# Side-chain replacements in an antibody Fv directed at a Crinkler effector domain protein

The target is a Crinkler effector protein N-terminal domain-containing protein from Glomeromycetes.

Target sequence: MLGCIILGEENAFPVDFDTNKTIGHLKGAIKEQAGLVEPAHKLILWRVNIPENEKYEIHEGINIKEMFRGEKLVSDLKTIGQVFKIPPPSEHIHIIVELPATTVLMNRNINILSTI

Starting Fv, with VH and VL each numbered sequentially: VH: QVQLVQSGAEVKKPGSSVKVSCKASGGISDNLRISWVRQAPGQGLEWMGWININSGIKNYAQKFQGRVIITADESSNTAYMELNSLKSEDTAVYYCAKFGDDDDDDDDDDDDDYDDIWGQGTMVTVSS VL: DIVLTQTPLSLPVSLGDQASISCRSSQSVVEYFGDIYFHWYLQKPGQSPKLLIYKVSNRASGVPDRFSGSGSGTDFTLKISRVEAEDLGVYFCSQESLGPRYTFGAGTKLELK

The two are predicted to dock like this:
Amino acid sequence: MLGCIILGEENAFPVDFDTNKTIGHLKGAIKEQAGLVEPAHKLILWRVNIPENEKYEIHEGINIKEMFRGEKLVSDLKTIGQVFKIPPPSEHIHIIVELPATTVLMNRNINILSTI
Amino acid sequence: QVQLVQSGAEVKKPGSSVKVSCKASGGISDNLRISWVRQAPGQGLEWMGWININSGIKNYAQKFQGRVIITADESSNTAYMELNSLKSEDTAVYYCAKFGDDDDDDDDDDDDDYDDIWGQGTMVTVSS
Amino acid sequence: DIVLTQTPLSLPVSLGDQASISCRSSQSVVEYFGDIYFHWYLQKPGQSPKLLIYKVSNRASGVPDRFSGSGSGTDFTLKISRVEAEDLGVYFCSQESLGPRYTFGAGTKLELK
């Protein structure tokens, strides 16, 4: 399983992986598992390897590439087996999920309007 | 070949500040992370922090948080380390260094080409 | 932060001896995509430290093959098969944790008997 965390959230969650599935399929699984409203293909994934007991170092505004040697996954068509070491280290965050800034603002505006 | 040249030796009184410069020349890249490391006489190495000269992103060692200010001037490819509230225990040689990283390679077969570059060191003496 | 403990702190040798230096980390050294970010440095008197071995076992450019590194997890070793005069100096282990954040061992002085 791959450990995932949404940037700005405290809790990591596991996502099942199949090495033959694509990064695009992985984004779909993340969206479903986390209950995200954003379209799956607009999720921004960073490949990382962070021990779970250090997840509190992960916050909005952090530079994922510089601070965690994160690699942005730019091809949704690569397979999970092409991107991740198999088996992935246990009790680690393997993926940081970054939401598009515009989508986050639009979702907040929609929620405000719904409660009026 | 990148070279790192540091400013000259300094003698300081306790309670003052020191600012050491580190100029990069030759083989200039657009991704230049400069670390600062100090070594007290007869002692080991202490990493103080780094700055990416190009992005301005910084990371400080916890021991030095609040006392050290690391800055850069991208136009001159120069990093600076300023240490405040100096004590005699801060007497040391201060090095700047570019540590090897994975971003230096063009080839997956040679992605392990770690090349460190160290400045010559700057002696800072704190005495009353 | 990860603490690196080197043993011995002083290693007297005769030229031609084998030498072995150990370094133990307080927790497992970071691993990224199959690489373990643990390194060795040599500092000769009056000089800046020089990278000797990177990522456990890879010799830096110009480092003779009499130097070898090994280890994993928390235990790492540097070996010199036949000590030469140019090998004398202080050896430091180091690691890169998240951030990256660097720590160094206290050093092992390789010196003549």

All structures and effects on binding described here are computed predictions, not measurements.

## VH N31F and VL G34V

In the presence of VH N31F and VL G34V, predicted binding appears essentially unaffected. Both replacements add hydrophobic bulk, in CDR-H1 and CDR-L1 respectively. Neither the starting Fv nor the variant can be placed reliably on the target, so there are no contacts to compare. The starting design is kept.

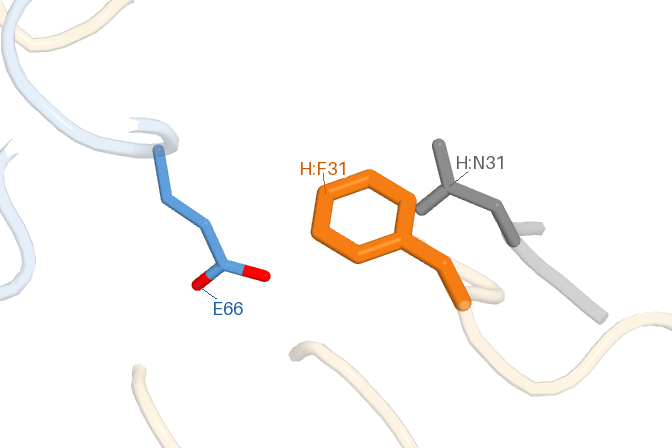
VH N31F near target E66, with the old side chain in gray, the new one in orange and the target in blue. Throughout, dashed lines are the polar contacts of just the one model drawn; the description keeps to bonds found in a majority of the models.

## VH R33Y and VH W50Y

The variant carrying VH R33Y and W50Y shows reduced predicted binding. CDR-H1 loses a positive charge, and CDR-H2 trades an indole for a smaller phenol ring. The binding mode stays uncertain, and the two effects cannot be separated.

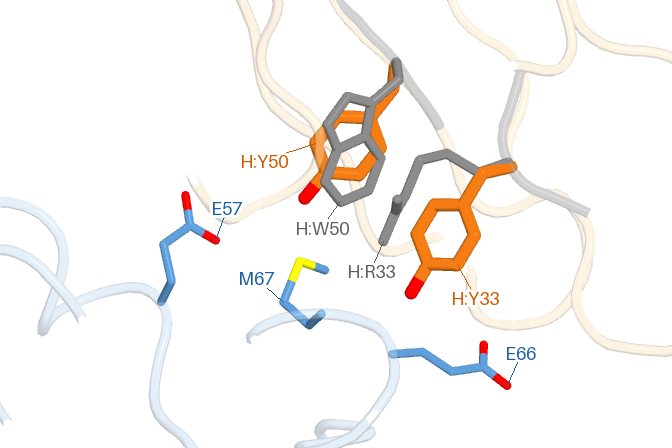
VH R33Y and W50Y with target E57, E66 and M67, the old binder superimposed on the new pose.

## VH R33A

Once VH R33A is introduced, the Fv is predicted to become a weaker binder. Alanine removes both the reach and the charge of this CDR-H1 side chain. Because the replacement stands alone, it suggests that arginine contributes something useful, although no partner can be assigned from these models.

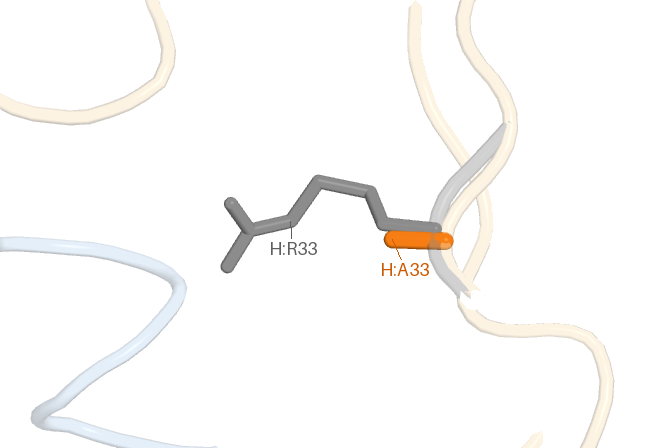
VH R33A, the old binder superimposed on the new pose, with no target residue near enough to draw.

## VH R33L, VH D103E and VL V30L

In the variant with VH R33L, VH D103E and VL V30L, the modelled interaction is weakened. The CDR-H3 and CDR-L1 replacements are conservative, each adding one carbon. Loss of VH R33 is a plausible cause, since tyrosine, alanine and leucine there all accompany a decline, but no dependable structure confirms it.

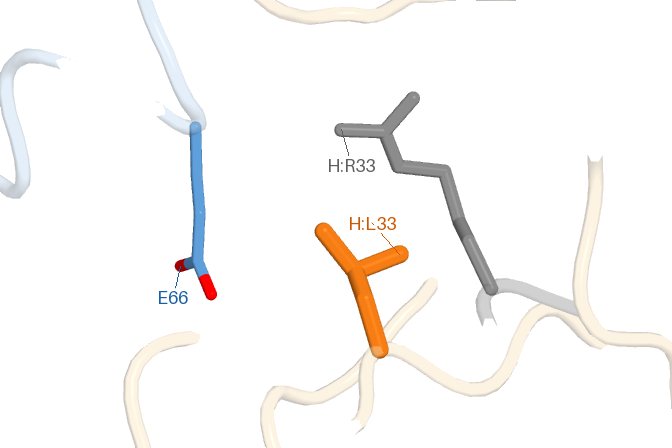
VH R33L with target E66.

## VH I57Y

With VH I57Y in place, the target is predicted to be engaged less well than by the best design so far, still the starting Fv. A large aromatic ring may suit this CDR-H2 position less than a compact, branched side chain does, though the docking is too uncertain to show why.

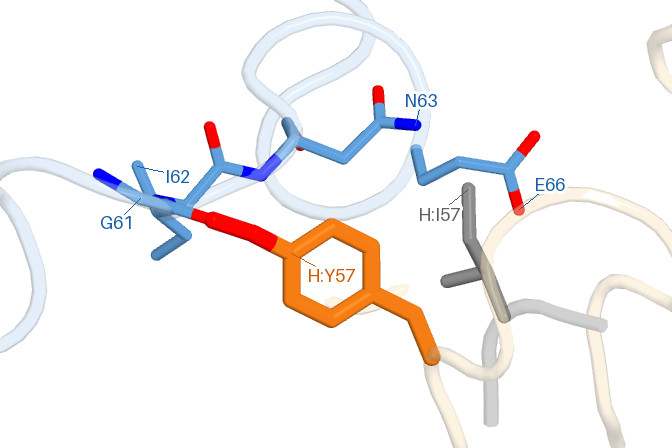
VH I57Y with target G61, I62, N63 and E66.

## VH D103E, VL E31Y and VL L98P

The variant combining VH D103E, VL E31Y and VL L98P performs worse in prediction than the best design so far. It lengthens an acidic side chain in CDR-H3, makes another aromatic in CDR-L1, and constrains the CDR-L3 backbone with proline. No trustworthy contacts indicate which change matters.

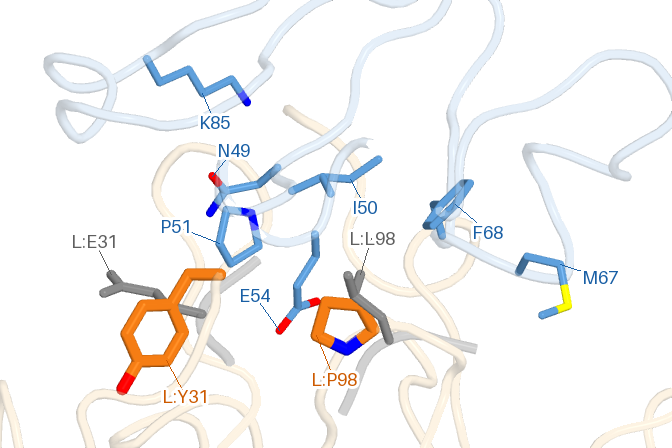
VL L98P and E31Y with target residues including N49, P51, E54 and F68.

## VL G34E and VL L98A

In the presence of VL G34E and L98A, predicted binding appears diminished. A flexible CDR-L1 glycine becomes acidic, and CDR-L3 loses hydrophobic surface. As in the preceding variant, removing VL L98 accompanies a decline, but the change is not isolated and the pose remains unresolved.

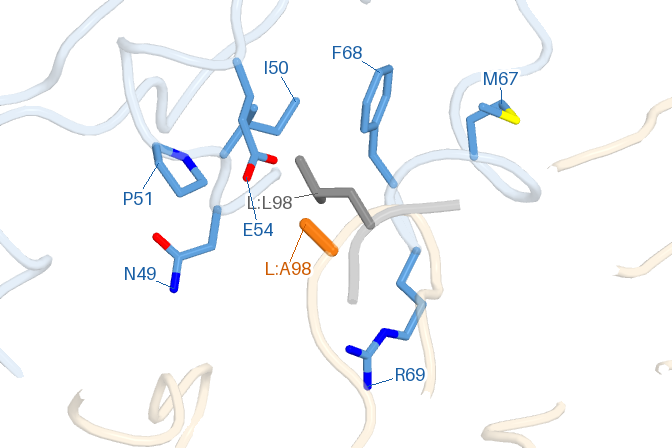
VL L98A with target residues including N49, I50, P51 and F68.

## VH N52Y

The VH N52Y variant shows reduced predicted binding. A small amide in CDR-H2, able to donate and accept hydrogen bonds, gives way to a bulky ring. The position may prefer the smaller polar group, an inference made without reliable contacts.

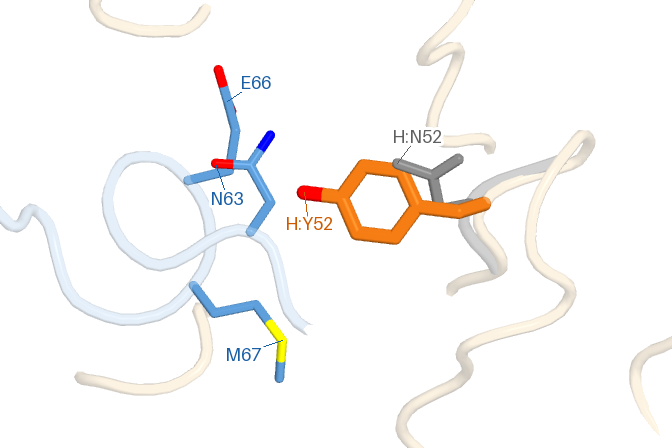
VH N52Y with target N63, E66 and M67, the old binder superimposed on the new pose.

## VH R33Y, VH N52T and VL Y32W

Once VH R33Y, VH N52T and VL Y32W are introduced, the Fv is expected to bind more weakly. Again, no well-defined complex explains the result. Both VH positions have already responded poorly to single replacements, so the larger ring in CDR-L1 need not be responsible. The starting Fv remains the best design so far.

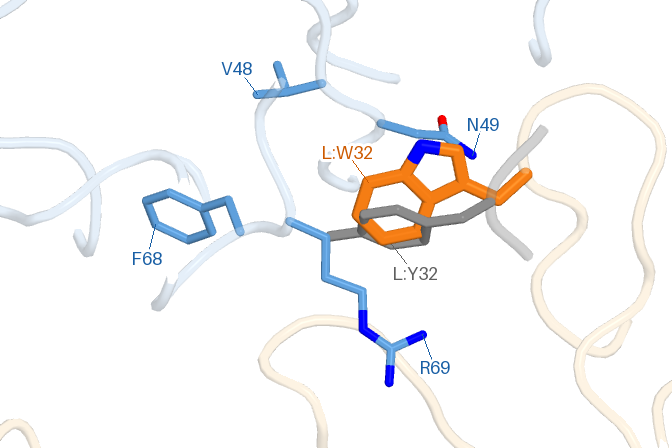
VL Y32W with target V48, N49, F68 and R69.

## VH I57T and VL P100R

In the variant with VH I57T and VL P100R, the predicted interaction is strengthened, and the Fv now adopts a credible pose. VL R100, in CDR-L3, forms salt bridges with target E54 and E57 and rests against target I50 and F68. Arginine suits such a mixed surface because its charged tip sits on a long aliphatic stem.

VH T57 makes no consistent contact, which points to the arginine as the likelier contributor, although neither is tested alone. Both replacements are carried forward.

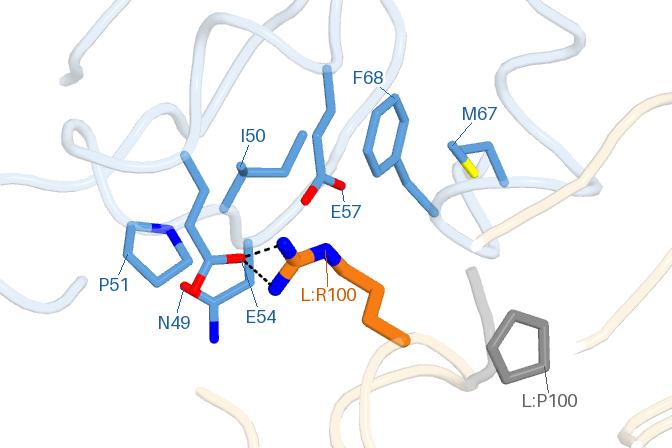
VL P100R with target residues including I50, E54, E57 and F68.

## VL E31V

With VL E31V in place, the target is predicted to be engaged better than by the best design so far. The old CDR-L1 glutamate hydrogen-bonds to target N49, whereas the valine holds that residue through its backbone.

The Fv also shifts. VH D101 and D102 gain salt bridges with target R69, and VH S55 gains a hydrogen bond to target E66. Hydrogen bonds from the VH G100 backbone and VH Y114 to target R69 disappear, as does one from VL Y32 to the backbone of target V48. The benefit may therefore come from better charge pairing elsewhere more than from valine itself. The replacement is kept.

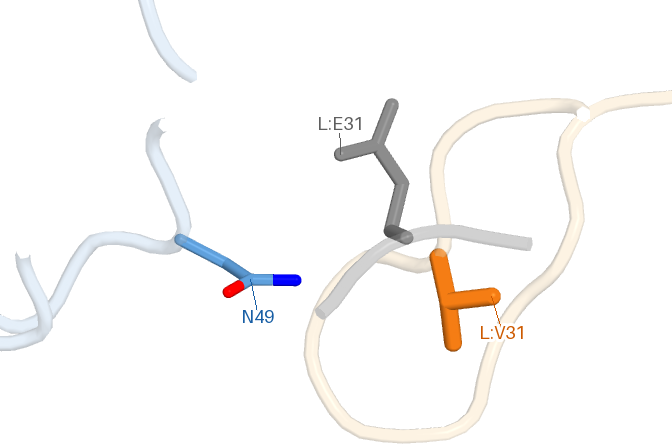
VL E31V with target N49, the old binder superimposed on the new pose.

## VL G99L

The VL G99L variant performs better in prediction than the best design so far. Glycine at this CDR-L3 position offers only a hydrogen bond between its backbone and that of target M67. Leucine preserves the bond and adds packing against target E57, M67 and F68. Covering this partly hydrophobic helical surface probably accounts for the gain, and the leucine is retained.

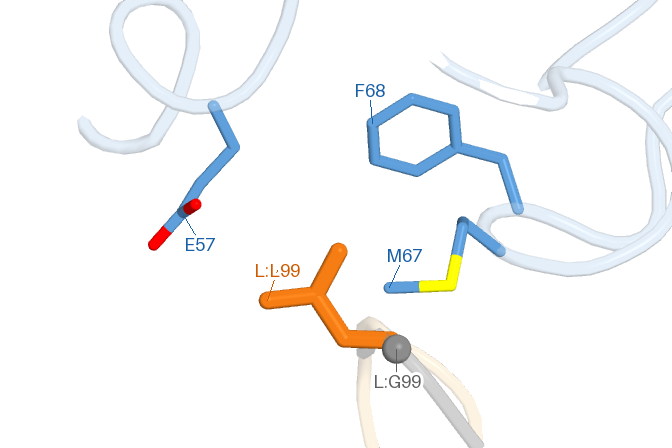
VL G99L with target E57, M67 and F68.

## VL V31Y, VL Y32I and VL F33H

In the presence of VL V31Y, Y32I and F33H, predicted binding appears enhanced. These CDR-L1 neighbors redistribute their roles. VL Y31 gives up the valine's backbone bond to target N49 and lies against target R69, as VL Y32 does in the parent design. VL I32 takes over the phenylalanine's packing against target R47 and V48, also touches N49, and makes a backbone hydrogen bond to R47. VL H33 uses its polar ring to hydrogen-bond with target E71.

Nearby, the VL V30 backbone picks up the bond to target N49. VL L98 also meets N49 while leaving target I50, E54 and F68, and VH W50 gains contact with target E66. The loop seems to fit better as a unit, and all three replacements are carried forward without separate credit.

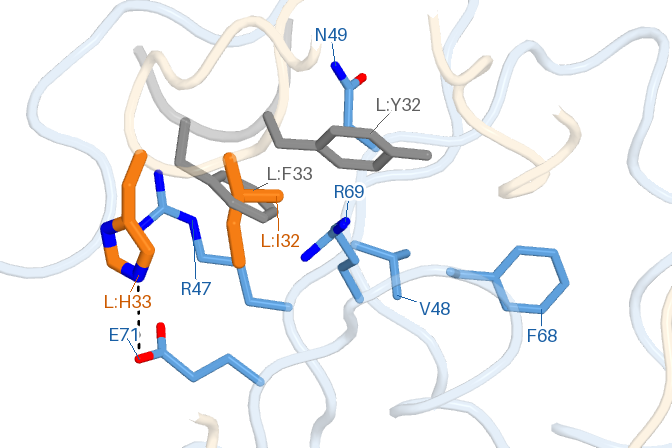
VL Y32I and F33H with target residues including R47, V48, N49, R69 and E71.

## VH D104M and VL R100K

The variant carrying VH D104M and VL R100K shows greatly reduced predicted binding. In the best design so far, VH D104 only grazes target K65. VL R100 has by now changed partners: it hydrogen-bonds to the backbone of target E66 and lies against target R69 despite their like charges.

The variant no longer docks in a reliable way. Lysine keeps the charge but lacks the flat guanidinium group, which may be needed for this arrangement. Removing a charge from CDR-H3 could also contribute. Neither replacement is kept.

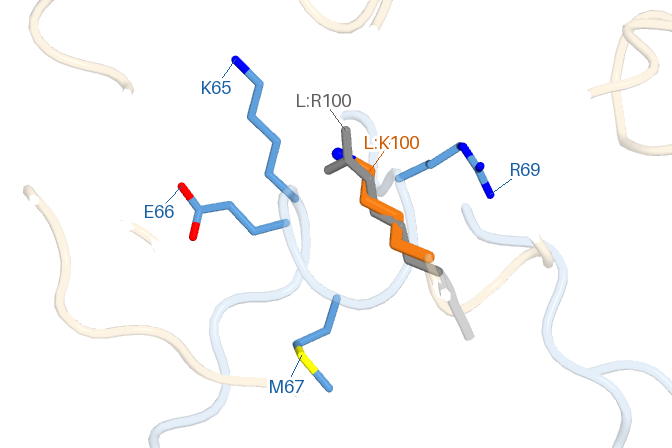
VL R100K with target K65, E66, M67 and R69.

## VH S55Y, VL L98M and VL R100W

Once VH S55Y, VL L98M and VL R100W are introduced, the Fv is predicted to become a much weaker binder. VH Y55 touches target E66 without the serine's hydrogen bond. VL W100 still lies against target R69 but loses the bond to the E66 backbone, and VL M98 keeps target P51 while releasing N49.

The pose moves, giving CDR-L1 new contacts with target N49, F84 and I86. Meanwhile, VH W50 and T57 lose target E66, and VH N59 loses target M67. The added packing apparently cannot make up for the loosened hold around E66, and the variant is set aside.

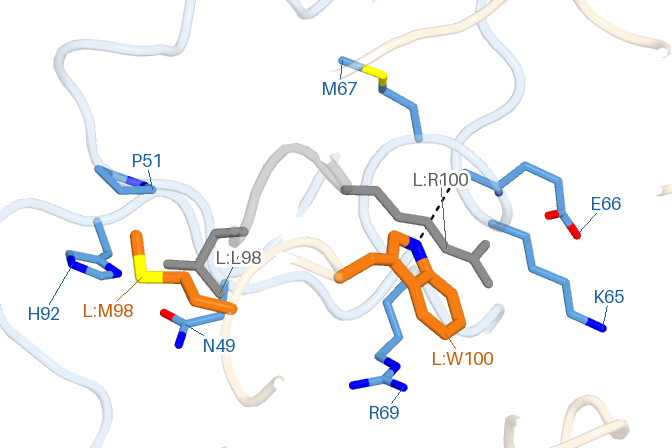
VL R100W and L98M with target residues including N49, P51, E66 and R69.

## VL G34W and VL R100E

In the variant with VL G34W and R100E, the modelled interaction is greatly weakened. Where the glycine only brushes target I86, tryptophan lies against target K85 and P89. VL E100 contacts target M67 and forms a salt bridge with R69, but the arginine's bond to the E66 backbone is gone.

As the Fv shifts, VL I32 gains target F68 and R69 but loses its backbone bond to R47. VH S55 loses its bond to target E66, and VH T57 leaves target M67. A locally attractive charge pair thus seems to be outweighed by disruption elsewhere, which either replacement could cause. Neither is kept.

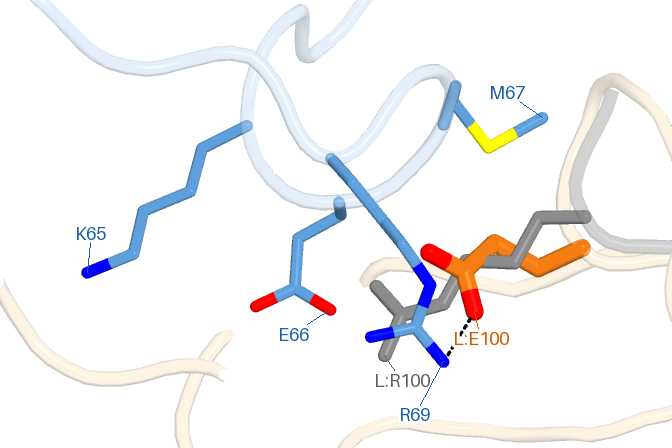
VL R100E with target K65, E66, M67 and R69.

## The final design and what the target favors

The best design overall carries VH I57T and VL E31Y, Y32I, F33H, G99L and P100R. It is predicted to bind far better than the starting Fv, through a confidently modelled interface.

Final sequence: VH: QVQLVQSGAEVKKPGSSVKVSCKASGGISDNLRISWVRQAPGQGLEWMGWININSGTKNYAQKFQGRVIITADESSNTAYMELNSLKSEDTAVYYCAKFGDDDDDDDDDDDDDYDDIWGQGTMVTVSS VL: DIVLTQTPLSLPVSLGDQASISCRSSQSVVYIHGDIYFHWYLQKPGQSPKLLIYKVSNRASGVPDRFSGSGSGTDFTLKISRVEAEDLGVYFCSQESLLRRYTFGAGTKLELK

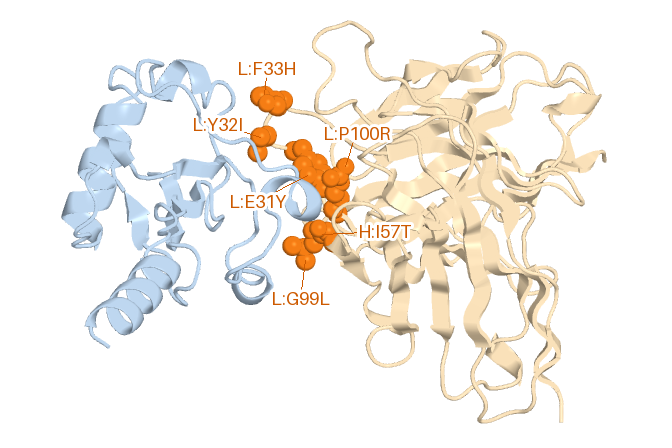
The whole final complex, with the target in pale blue, the Fv in pale orange and side chains that differ from the start as orange spheres.

The predictions favor a binder that surrounds target E66 and R69 with complementary groups. Target E66 takes a salt bridge from VH R33 and hydrogen bonds from the small polar VH N52 and S55, while VH W50, T57 and N59 cover the E66–M67 patch. Target R69 pairs with the acidic VH D101 and VL E96 and is flanked by the aromatic VL Y31 and Y37. Further salt bridges join VH D105 to target K65 and VL R101 to target E57.

In CDR-L3, the models favor leucine at VL 98 against target N49 and P51, leucine at VL 99 against target E54, E57 and F68, and arginine at VL 100 to reach the target E66 backbone. In CDR-L1, they favor backbone hydrogen bonds to target R47 and N49, an aliphatic side chain at VL 32 and a hydrogen-bonding partner for target E71 at VL 33.

The predictions argue against removing VH R33 or placing tyrosine at VH 52 or 57, at least in the starting background. They also discourage trading the hydrogen bonds around target E66 for bulk. Every variant that replaces VL R100 fares far worse, although each carries other changes that may share the responsibility.